Nanobody design against a DUF6416 domain-containing protein

A tryptophan on a beta strand is the most distinctive residue of this site, which also takes in neighbouring helices and loops. The target is a DUF6416 domain-containing protein from Actinoallomurus, and the binder is a 113-residue nanobody (VHH). All structures here are computed, and every effect on binding is a judgement drawn from a predicted interface, with nothing measured.

Target sequence: MILTDDDPMWSRESGGHEGPDWGPDDRELAATQDQLPMGTYLIHKVLVDHPGQMLSVPELIELTGKRFKNAQAVAGTLQGYSAWCKQHDRILPFSWWAGRNGQPTQYAMKPRVAALFRDARNDG

Starting nanobody: QVQLVESGGGLVQPGRSLRLSCAASGYTLSNFDLAWYRQAPGKQRELVASIDTDGSTNYADSVKGRFTISRDNGKNTVYLQMNSLKPEDTAVYYCNVIPPAYWGQGTQVTVSS

This is the structural model for those sequences.
Amino acid sequence: MILTDDDPMWSRESGGHEGPDWGPDDRELAATQDQLPMGTYLIHKVLVDHPGQMLSVPELIELTGKRFKNAQAVAGTLQGYSAWCKQHDRILPFSWWAGRNGQPTQYAMKPRVAALFRDARNDG
Amino acid sequence: QVQLVESGGGLVQPGRSLRLSCAASGYTLSNFDLAWYRQAPGKQRELVASIDTDGSTNYADSVKGRFTISRDNGKNTVYLQMNSLKPEDTAVYYCNVIPPAYWGQGTQVTVSS
Repeated sequence: MILTDDDPMWSRESGGHEGPDWGPDDRELAATQDQLPMGTYLIHKVLVDHPGQMLSVPELIELTGKRFKNAQAVAGTLQGYSAWCKQHDRILPFSWWAGRNGQPTQYAMKPRVAALFRDARNDG
Repeated sequence: QVQLVESGGGLVQPGRSLRLSCAASGYTLSNFDLAWYRQAPGKQRELVASIDTDGSTNYADSVKGRFTISRDNGKNTVYLQMNSLKPEDTAVYYCNVIPPAYWGQGTQVTVSS
């Protein structure tokens, strides 16, 4: 499922987003994405390269070339965002939805946020 | 190999208190932002409370002033103190790291006369 920026699913995310969001004026901040830990950057790149696409943990593992063995490794790797987001006073740049009845967690980055990071990738 | 085990749920009367605990193995919880979520039957799982690695907390509006999240990094444990419980607090409660990747079984809280 691929979400547009205005999809009502964004208001239904499982929570954890409190604070300043990534906005169109954040290109210089977004360019610092190359300071993310290597494993975290691999997951970040997948989200940036699949704008609005809801991706499960198994899909993230596949799209990163099976670098992560399981959901626990993905969770540990995602913590690499924490220091970087706090340093720049921004929330996590993606949303998640808890699965139901054993369904895996899904993640997506809004197309506008993905575009911000994709465009900032070349600001070297 | 990594487990999050929620406990402390039960059946209580309105106005009473419960304290939930979440023990982790395979994680060192001091490295994670932590949260409690809850899910009532037929509803989407929702954030109840969160605590970051620096100790800053956030609460859903429906529980502000009644619930308190805390962490004990020495015991590798996160807690939810739930005071003044109401029937609408009835749900399965889950702890997790933020952002989550997998979920434990949760602990049932039922608030009923």

Positions are numbered sequentially along each chain, without an antibody numbering scheme. In the starting model, the binder's CDR3 lies across the target's W96 and nearby helical surface, while D33 in CDR1 and D52 in CDR2 form salt bridges with the target's K86. Each variant is built on the current lead and compared with it, beginning with this design.

1. P to L at position 100, in CDR3, makes the modelled interface deteriorate. The binder's P100 rests against the target's W96, and its backbone hydrogen-bonds to the target's Y107. With leucine, the nanobody has no reliable predicted placement. Proline restricts backbone rotation as well as offering a nonpolar surface, so leucine may keep the greasiness while losing the loop shape.

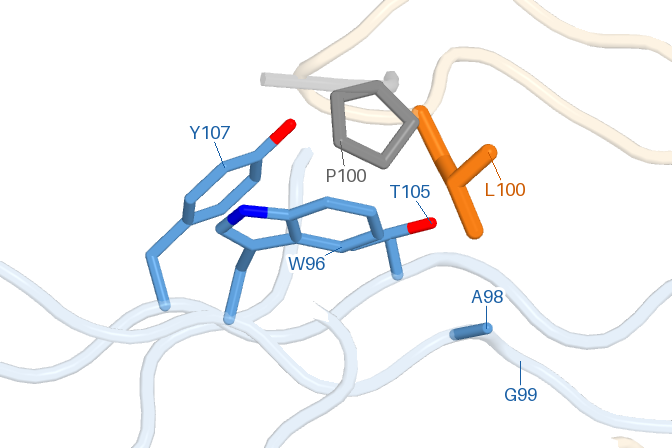
P to L at position 100 near target W96, T105 and Y107, with the old side chain gray, the new one orange and target residues blue. Dashes in these pictures mark polar contacts in a single prediction; the text counts only contacts that most of the models share.

2. With P to Y at position 99, predicted affinity decreases. This CDR3 proline sits in a hydrophobic patch made of the target's L78, L92, F94 and W96. The tyrosine variant cannot be docked with confidence. A long aromatic side chain with a polar tip is plausibly a poor fit where a compact ring sat.

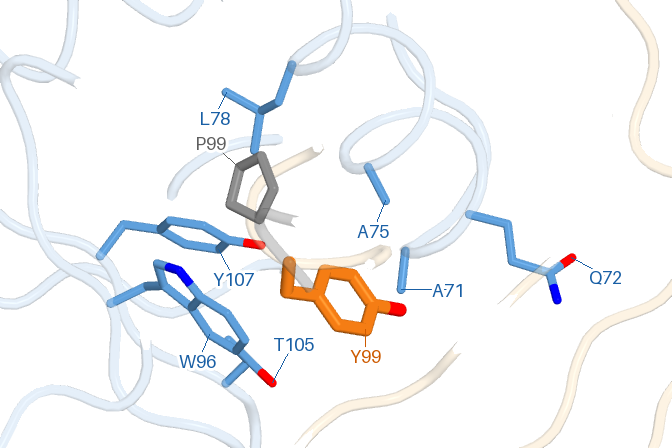
P to Y at position 99, with target A75, L78, W96 and Y107.

3. P to W at position 100 lowers predicted affinity. Proline's contacts with the target's W96 and Y107 give way to an uncertain binding mode. Both aliphatic and aromatic replacements have now fared worse, which suggests that proline's small size or backbone constraint matters more here than added nonpolar area.

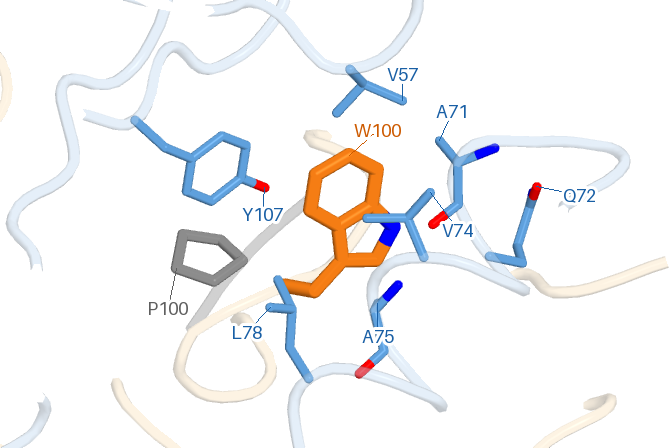
P to W at position 100, laid onto the earlier design's pose, with target V57, V74, L78 and Y107.

4. The modelled interface deteriorates with P to I at position 99. Isoleucine looks like a reasonable partner for the target's L78, L92, F94 and W96, yet no dependable complex emerges. Taken with the tyrosine result, this hints that the binder's adjacent prolines hold a CDR3 shape that the patch accepts. The starting design remains the current lead.

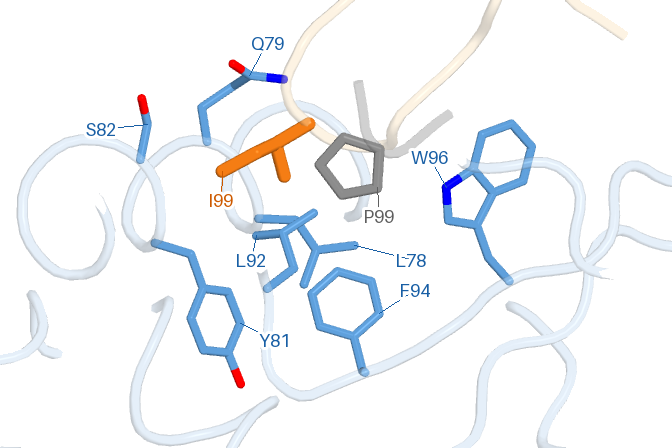
P to I at position 99, with target L78, L92, F94 and W96.

5. T to N at position 53 and N to R at position 58, both in CDR2, together improve the modelled interface. The binder's T53 hydrogen-bonds to the target's K86, whereas N53 only grazes K86 and Q79. The binder's N58 packs against and hydrogen-bonds to the target's E18, and R58 keeps just the packing. Arginine near glutamate could be electrostatically favorable, but no salt bridge appears, and the contacts do not explain the gain. Both changes enter the current lead, with neither singled out.

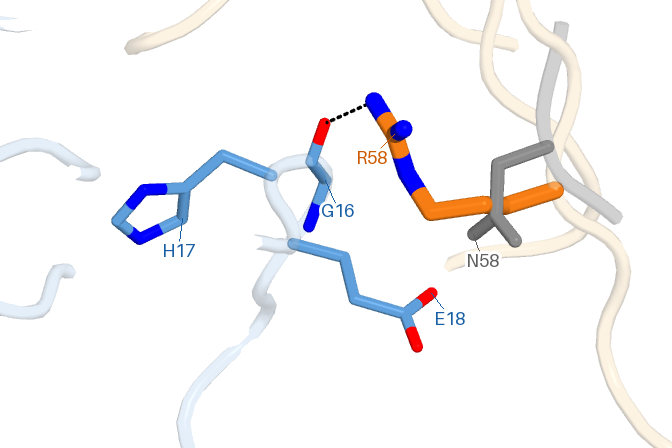
N to R at position 58, with target G16, H17 and E18.

6. S to R at position 50, in CDR2, decreases predicted affinity. The serine lies against G16 in a target loop, and arginine hydrogen-bonds to that glycine's backbone. A new hydrogen bond need not be a net gain: fitting a long, charged side chain into a close approach may cost more than the bond returns.

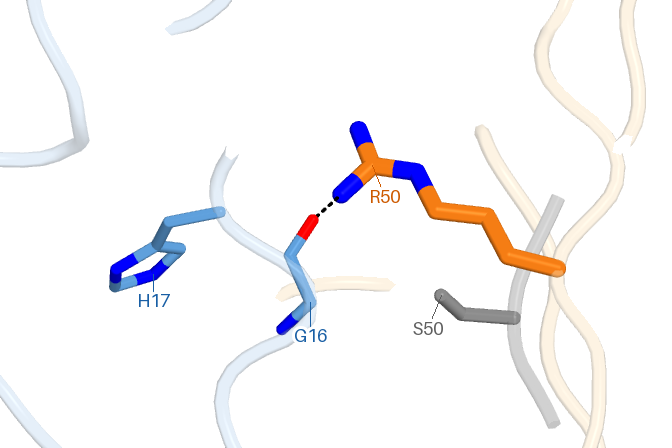
S to R at position 50, with target G16 and H17.

7. Predicted affinity falls sharply with S to D at position 50. Serine's contact with the target's G16 is replaced by a complex too uncertain to interpret. Since both charges do worse, a small neutral residue seems to suit this spot, where glycine offers no side chain to pair with. S50 stays.

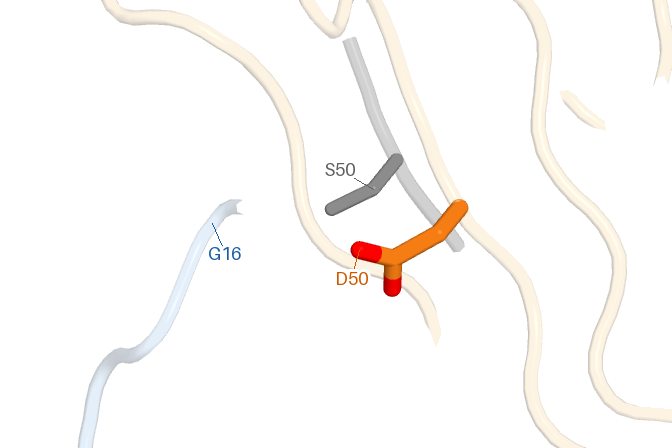
S to D at position 50, with target G16.

8. A to L at position 101, in CDR3, greatly improves the modelled interface. Alanine touches the target's A71 and A75. Leucine keeps these and reaches V57, V74 and L78, while its backbone hydrogen-bonds with the target's T105. Elsewhere, the binder's Y102 gains packing against the target's V57 and P104, and framework Y37 gains a hydrogen bond to the backbone of the target's G15. Leucine appears to fill a hydrophobic hollow that alanine leaves partly empty, seating the surrounding residues better too. This variant becomes the current lead.

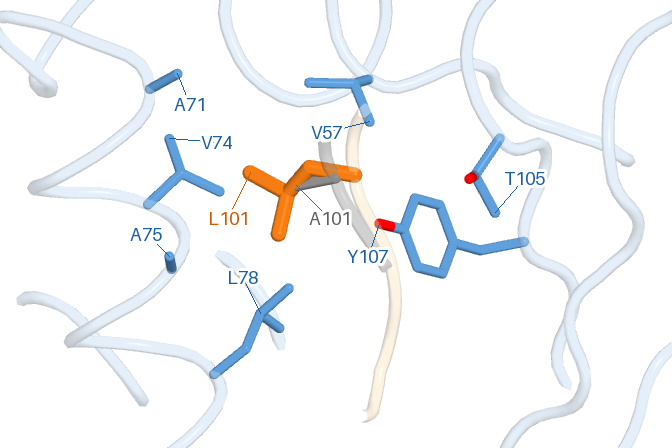
A to L at position 101, with target V57, A71, V74, A75, L78 and T105.

9. With D to Y at position 54, in CDR2, the modelled interface deteriorates markedly. Neither residue makes a lasting contact with the target. The binder's Q44 gains a hydrogen bond to the target's R12, but its Y37 loses its hold on the target's S14 and G15. Local contacts do not account for the drop, which may come from an indirect effect on CDR2 shape or on how the nanobody sits.

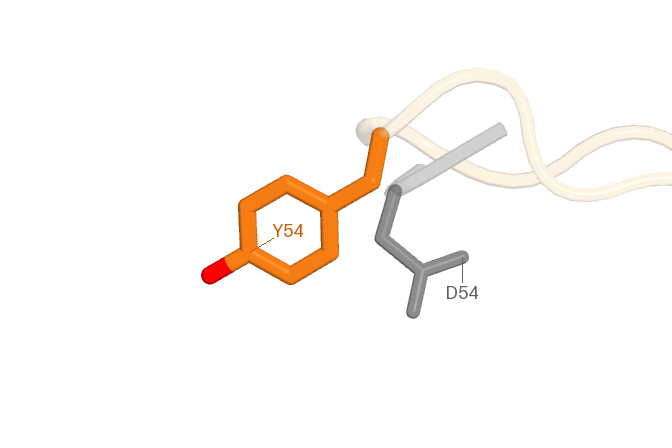
D to Y at position 54, with no target residue close enough to be drawn.

10. N to T at position 53, R to N at position 58 and P to G at position 100 bring a large decrease in predicted affinity. The CDR2 changes restore the starting residues at positions that only brush the target's Q79 and E18. Glycine removes a ring that packs on the target's W96 and frees a backbone that bonds to its T105 and Y107. No convincing pose remains. The earlier results at position 100 make glycine the likelier cause, though this variant does not isolate it.

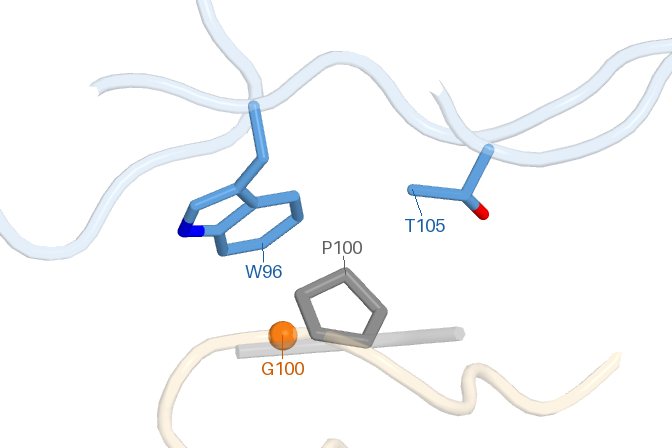
P to G at position 100, with target W96 and T105.

11. Combining F to K at position 32, D to P at position 33 and I to E at position 98 makes the modelled interface much worse. In the current lead, CDR1's F32 packs on the target's A75 and Q79, D33 pairs with its K86, and CDR3's I98 lies against its G16 and W96. The variant puts charges at nonpolar contacts and removes a salt bridge, and its placement becomes unreliable. Any of these could be responsible.

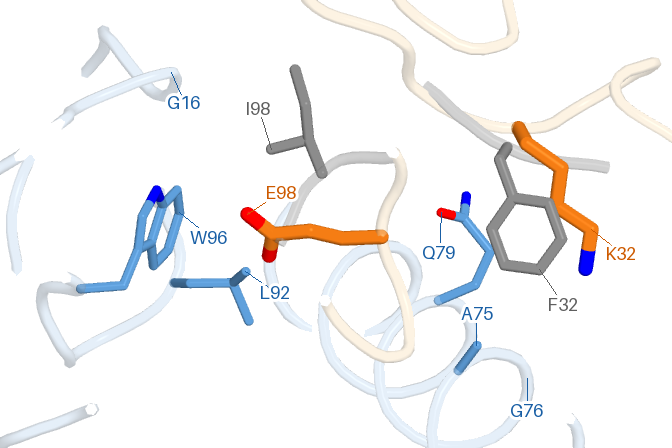
I to E at position 98 and F to K at position 32, laid onto the earlier design's pose, with target G16, A75, Q79 and W96.

12. N to H at position 31, F to I at position 32 and I to L at position 98 increase predicted affinity. The binder's H31 skims the target's Q79 as asparagine did, I32 touches the target's helix more lightly than phenylalanine, and L98 keeps the packing on the target's G16 and W96. The gains lie earlier in CDR1, where Y27 now packs on the target's A71 and Q72 and the T28 backbone hydrogen-bonds to Q72. Against that, the binder's V2 loses contact with the target's Q72, and L101 with its L78. A smaller residue at 32 may let CDR1 settle differently, but the credit belongs to the set, which is carried forward as the current lead.

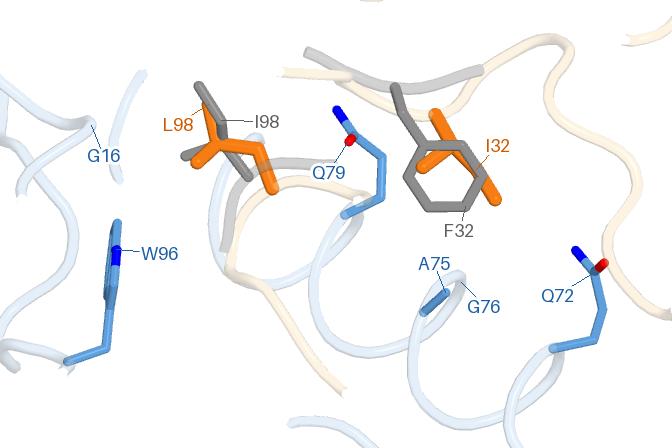
I to L at position 98 and F to I at position 32, with target G16, Q72, A75, Q79 and W96.

13. The modelled interface deteriorates sharply with H to N at position 31 and L to A at position 101. Position 31 stays marginal, now near the target's S82. Alanine keeps the target's V74 and A75 but loses V57, A71 and the backbone bonds with T105. The nanobody shifts, its R45 bonding to the target's A98 and G99 while its Y27 leaves A71 and Q72. Given variant 8, the missing leucine is the probable main cause.

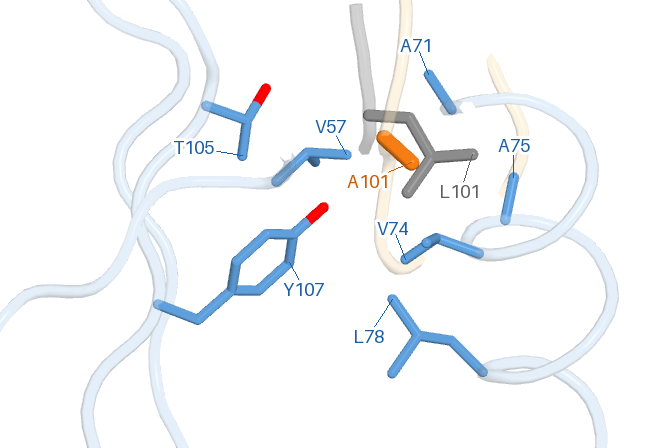
L to A at position 101, with target V57, A71, V74, A75 and T105.

14. V to I at position 97, L to V at position 101 and Y to D at position 102 strongly decrease predicted affinity. The binder's I97 packs more firmly on the target's A75, but V101 retains only A71 and A75 and loses the bonds with T105. Tyrosine at 102 covers the target's V57, P58, A71 and P104, whereas aspartate scarcely reaches A71. The binder's Y27 also loses packing. A shorter side chain at 101 and a charge at 102 both seem ill suited to this nonpolar surface, though their effects cannot be separated.

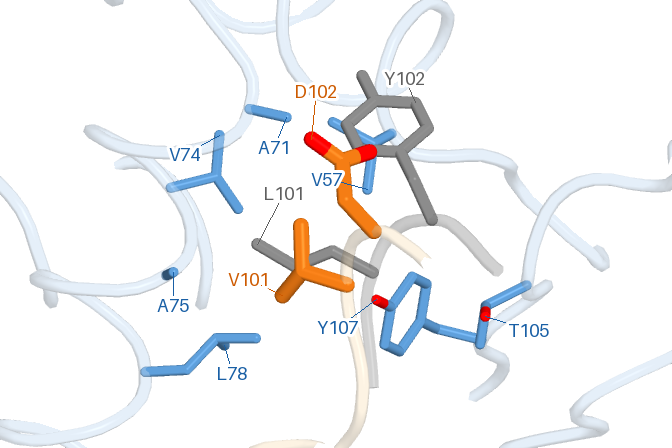
L to V at position 101 and Y to D at position 102, with target V57, A71, V74, A75 and T105.

15. Predicted affinity drops steeply with Y to F at position 27, T to P at position 28 and L to V at position 101. The binder's Y27 and T28 engage the target's helix around Q72, while F27 and P28 make no persistent contact. Valine this time touches the same nonpolar target residues as leucine, yet the backbone bonds with T105 are again absent. Framework L47 also loses its backbone bond with the target's S14. Touching the same residues may not mean sitting at the same depth, although the CDR1 changes could explain the loss as well.

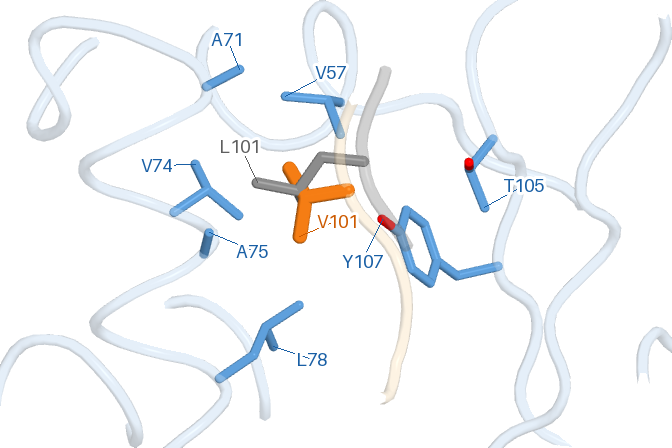
L to V at position 101, with target V57, A71, V74, A75 and T105.

16. L to V at position 98, L to Y at position 101 and Y to P at position 102 cause the modelled interface to deteriorate badly. The original residues span the target from G16 and W96 to V57 and P104, and without them the model finds no trustworthy arrangement. Tyrosine may overfill the hollow at 101, and proline may distort the backbone beside it, but neither is tested alone.

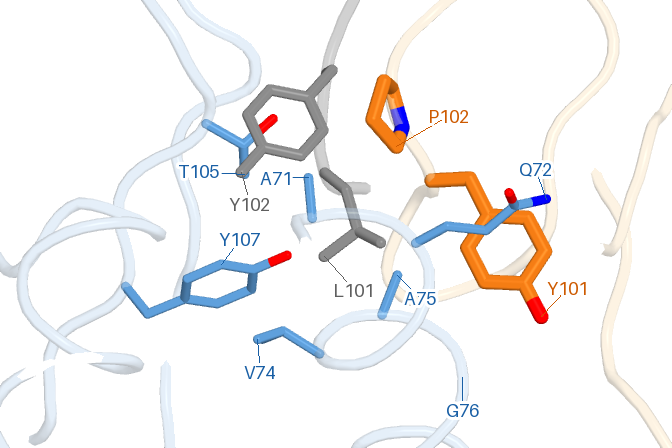
L to Y at position 101 and Y to P at position 102, with target A71, V74, A75 and T105.

17. With Y to W at position 27, N to D at position 53 and P to L at position 100, predicted affinity decreases greatly. The changes replace the binder's packing on the target's A71, Q72 and A75, a slight touch on Q79, and the proline lying against W96 and T105. The resulting pose is uncertain. Leucine at 100 is already unfavorable alone in variant 1, so little can be concluded about the other changes.

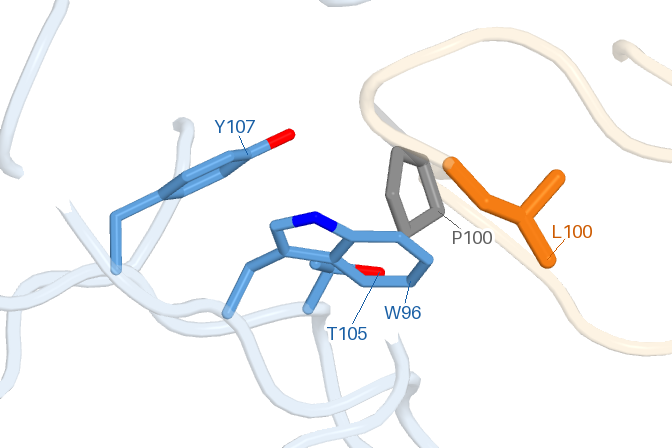
P to L at position 100, with target W96, T105 and Y107.

18. I to S at position 32 produces a large deterioration in the modelled interface. Isoleucine makes only glancing contact with the target's Q72, A75 and Q79, yet the serine variant has no well-defined placement. Such light contacts do not explain so large an effect. Both phenylalanine and isoleucine support a pose, so nonpolar bulk here may help hold the binder's own loops in shape.

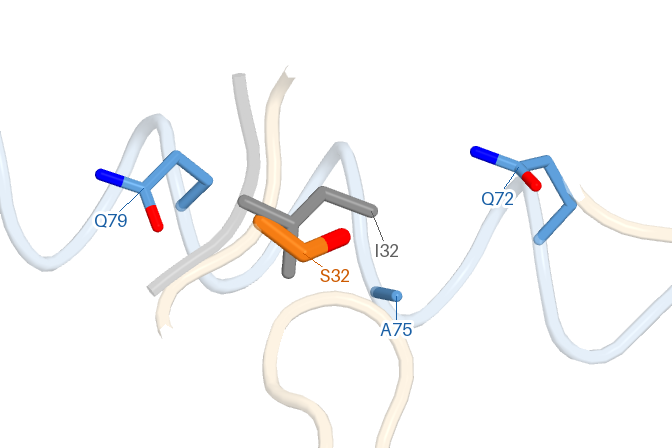
I to S at position 32, laid onto the earlier design's pose, with target Q72, A75 and Q79.

The best design overall is variant 12, whose interface is confidently predicted and much improved over the start. It carries H31, I32, N53, R58, L98 and L101.

Final nanobody: QVQLVESGGGLVQPGRSLRLSCAASGYTLSHIDLAWYRQAPGKQRELVASIDNDGSTRYADSVKGRFTISRDNGKNTVYLQMNSLKPEDTAVYYCNVLPPLYWGQGTQVTVSS

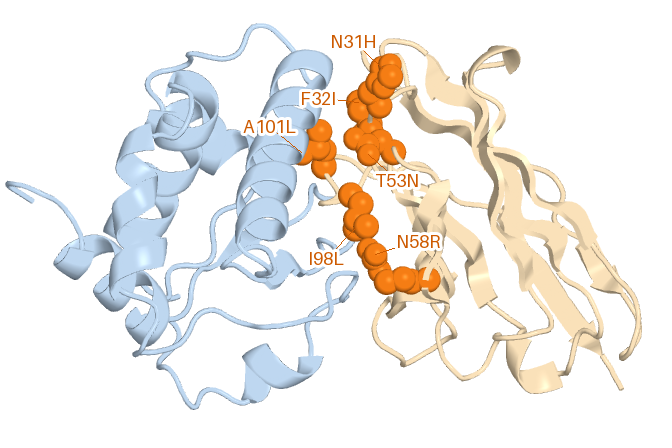
The whole final complex, with the target pale blue, the binder pale orange and side chains that differ from the start as orange spheres.

For this target, the predictions favor a nonpolar CDR3 of a particular shape. That means leucine or isoleucine at 98 against the target's W96, proline at 99 in the patch formed by L78, L92, F94 and W96, and proline at 100 beside W96, T105 and Y107. Leucine at 101, reaching the target's V57, A71, V74 and A75 with its backbone bonded to T105, is the clearest single gain. Tyrosine at 102 extends the packing to the target's P58 and P104.

Around that core, the favored model has binder Y27 and T28 at the target's Q72, a hydrophobic residue at 32, acidic D33 and D52 facing the target's K86, and framework Y37 and L47 along the target's S14 to G16 loop. The predictions argue against replacing either CDR3 proline, shrinking residue 101, placing a charge at 50, serine at 32 or tyrosine at 54. Charges at 98 and 102 also look unfavorable, though that evidence comes only from combined changes.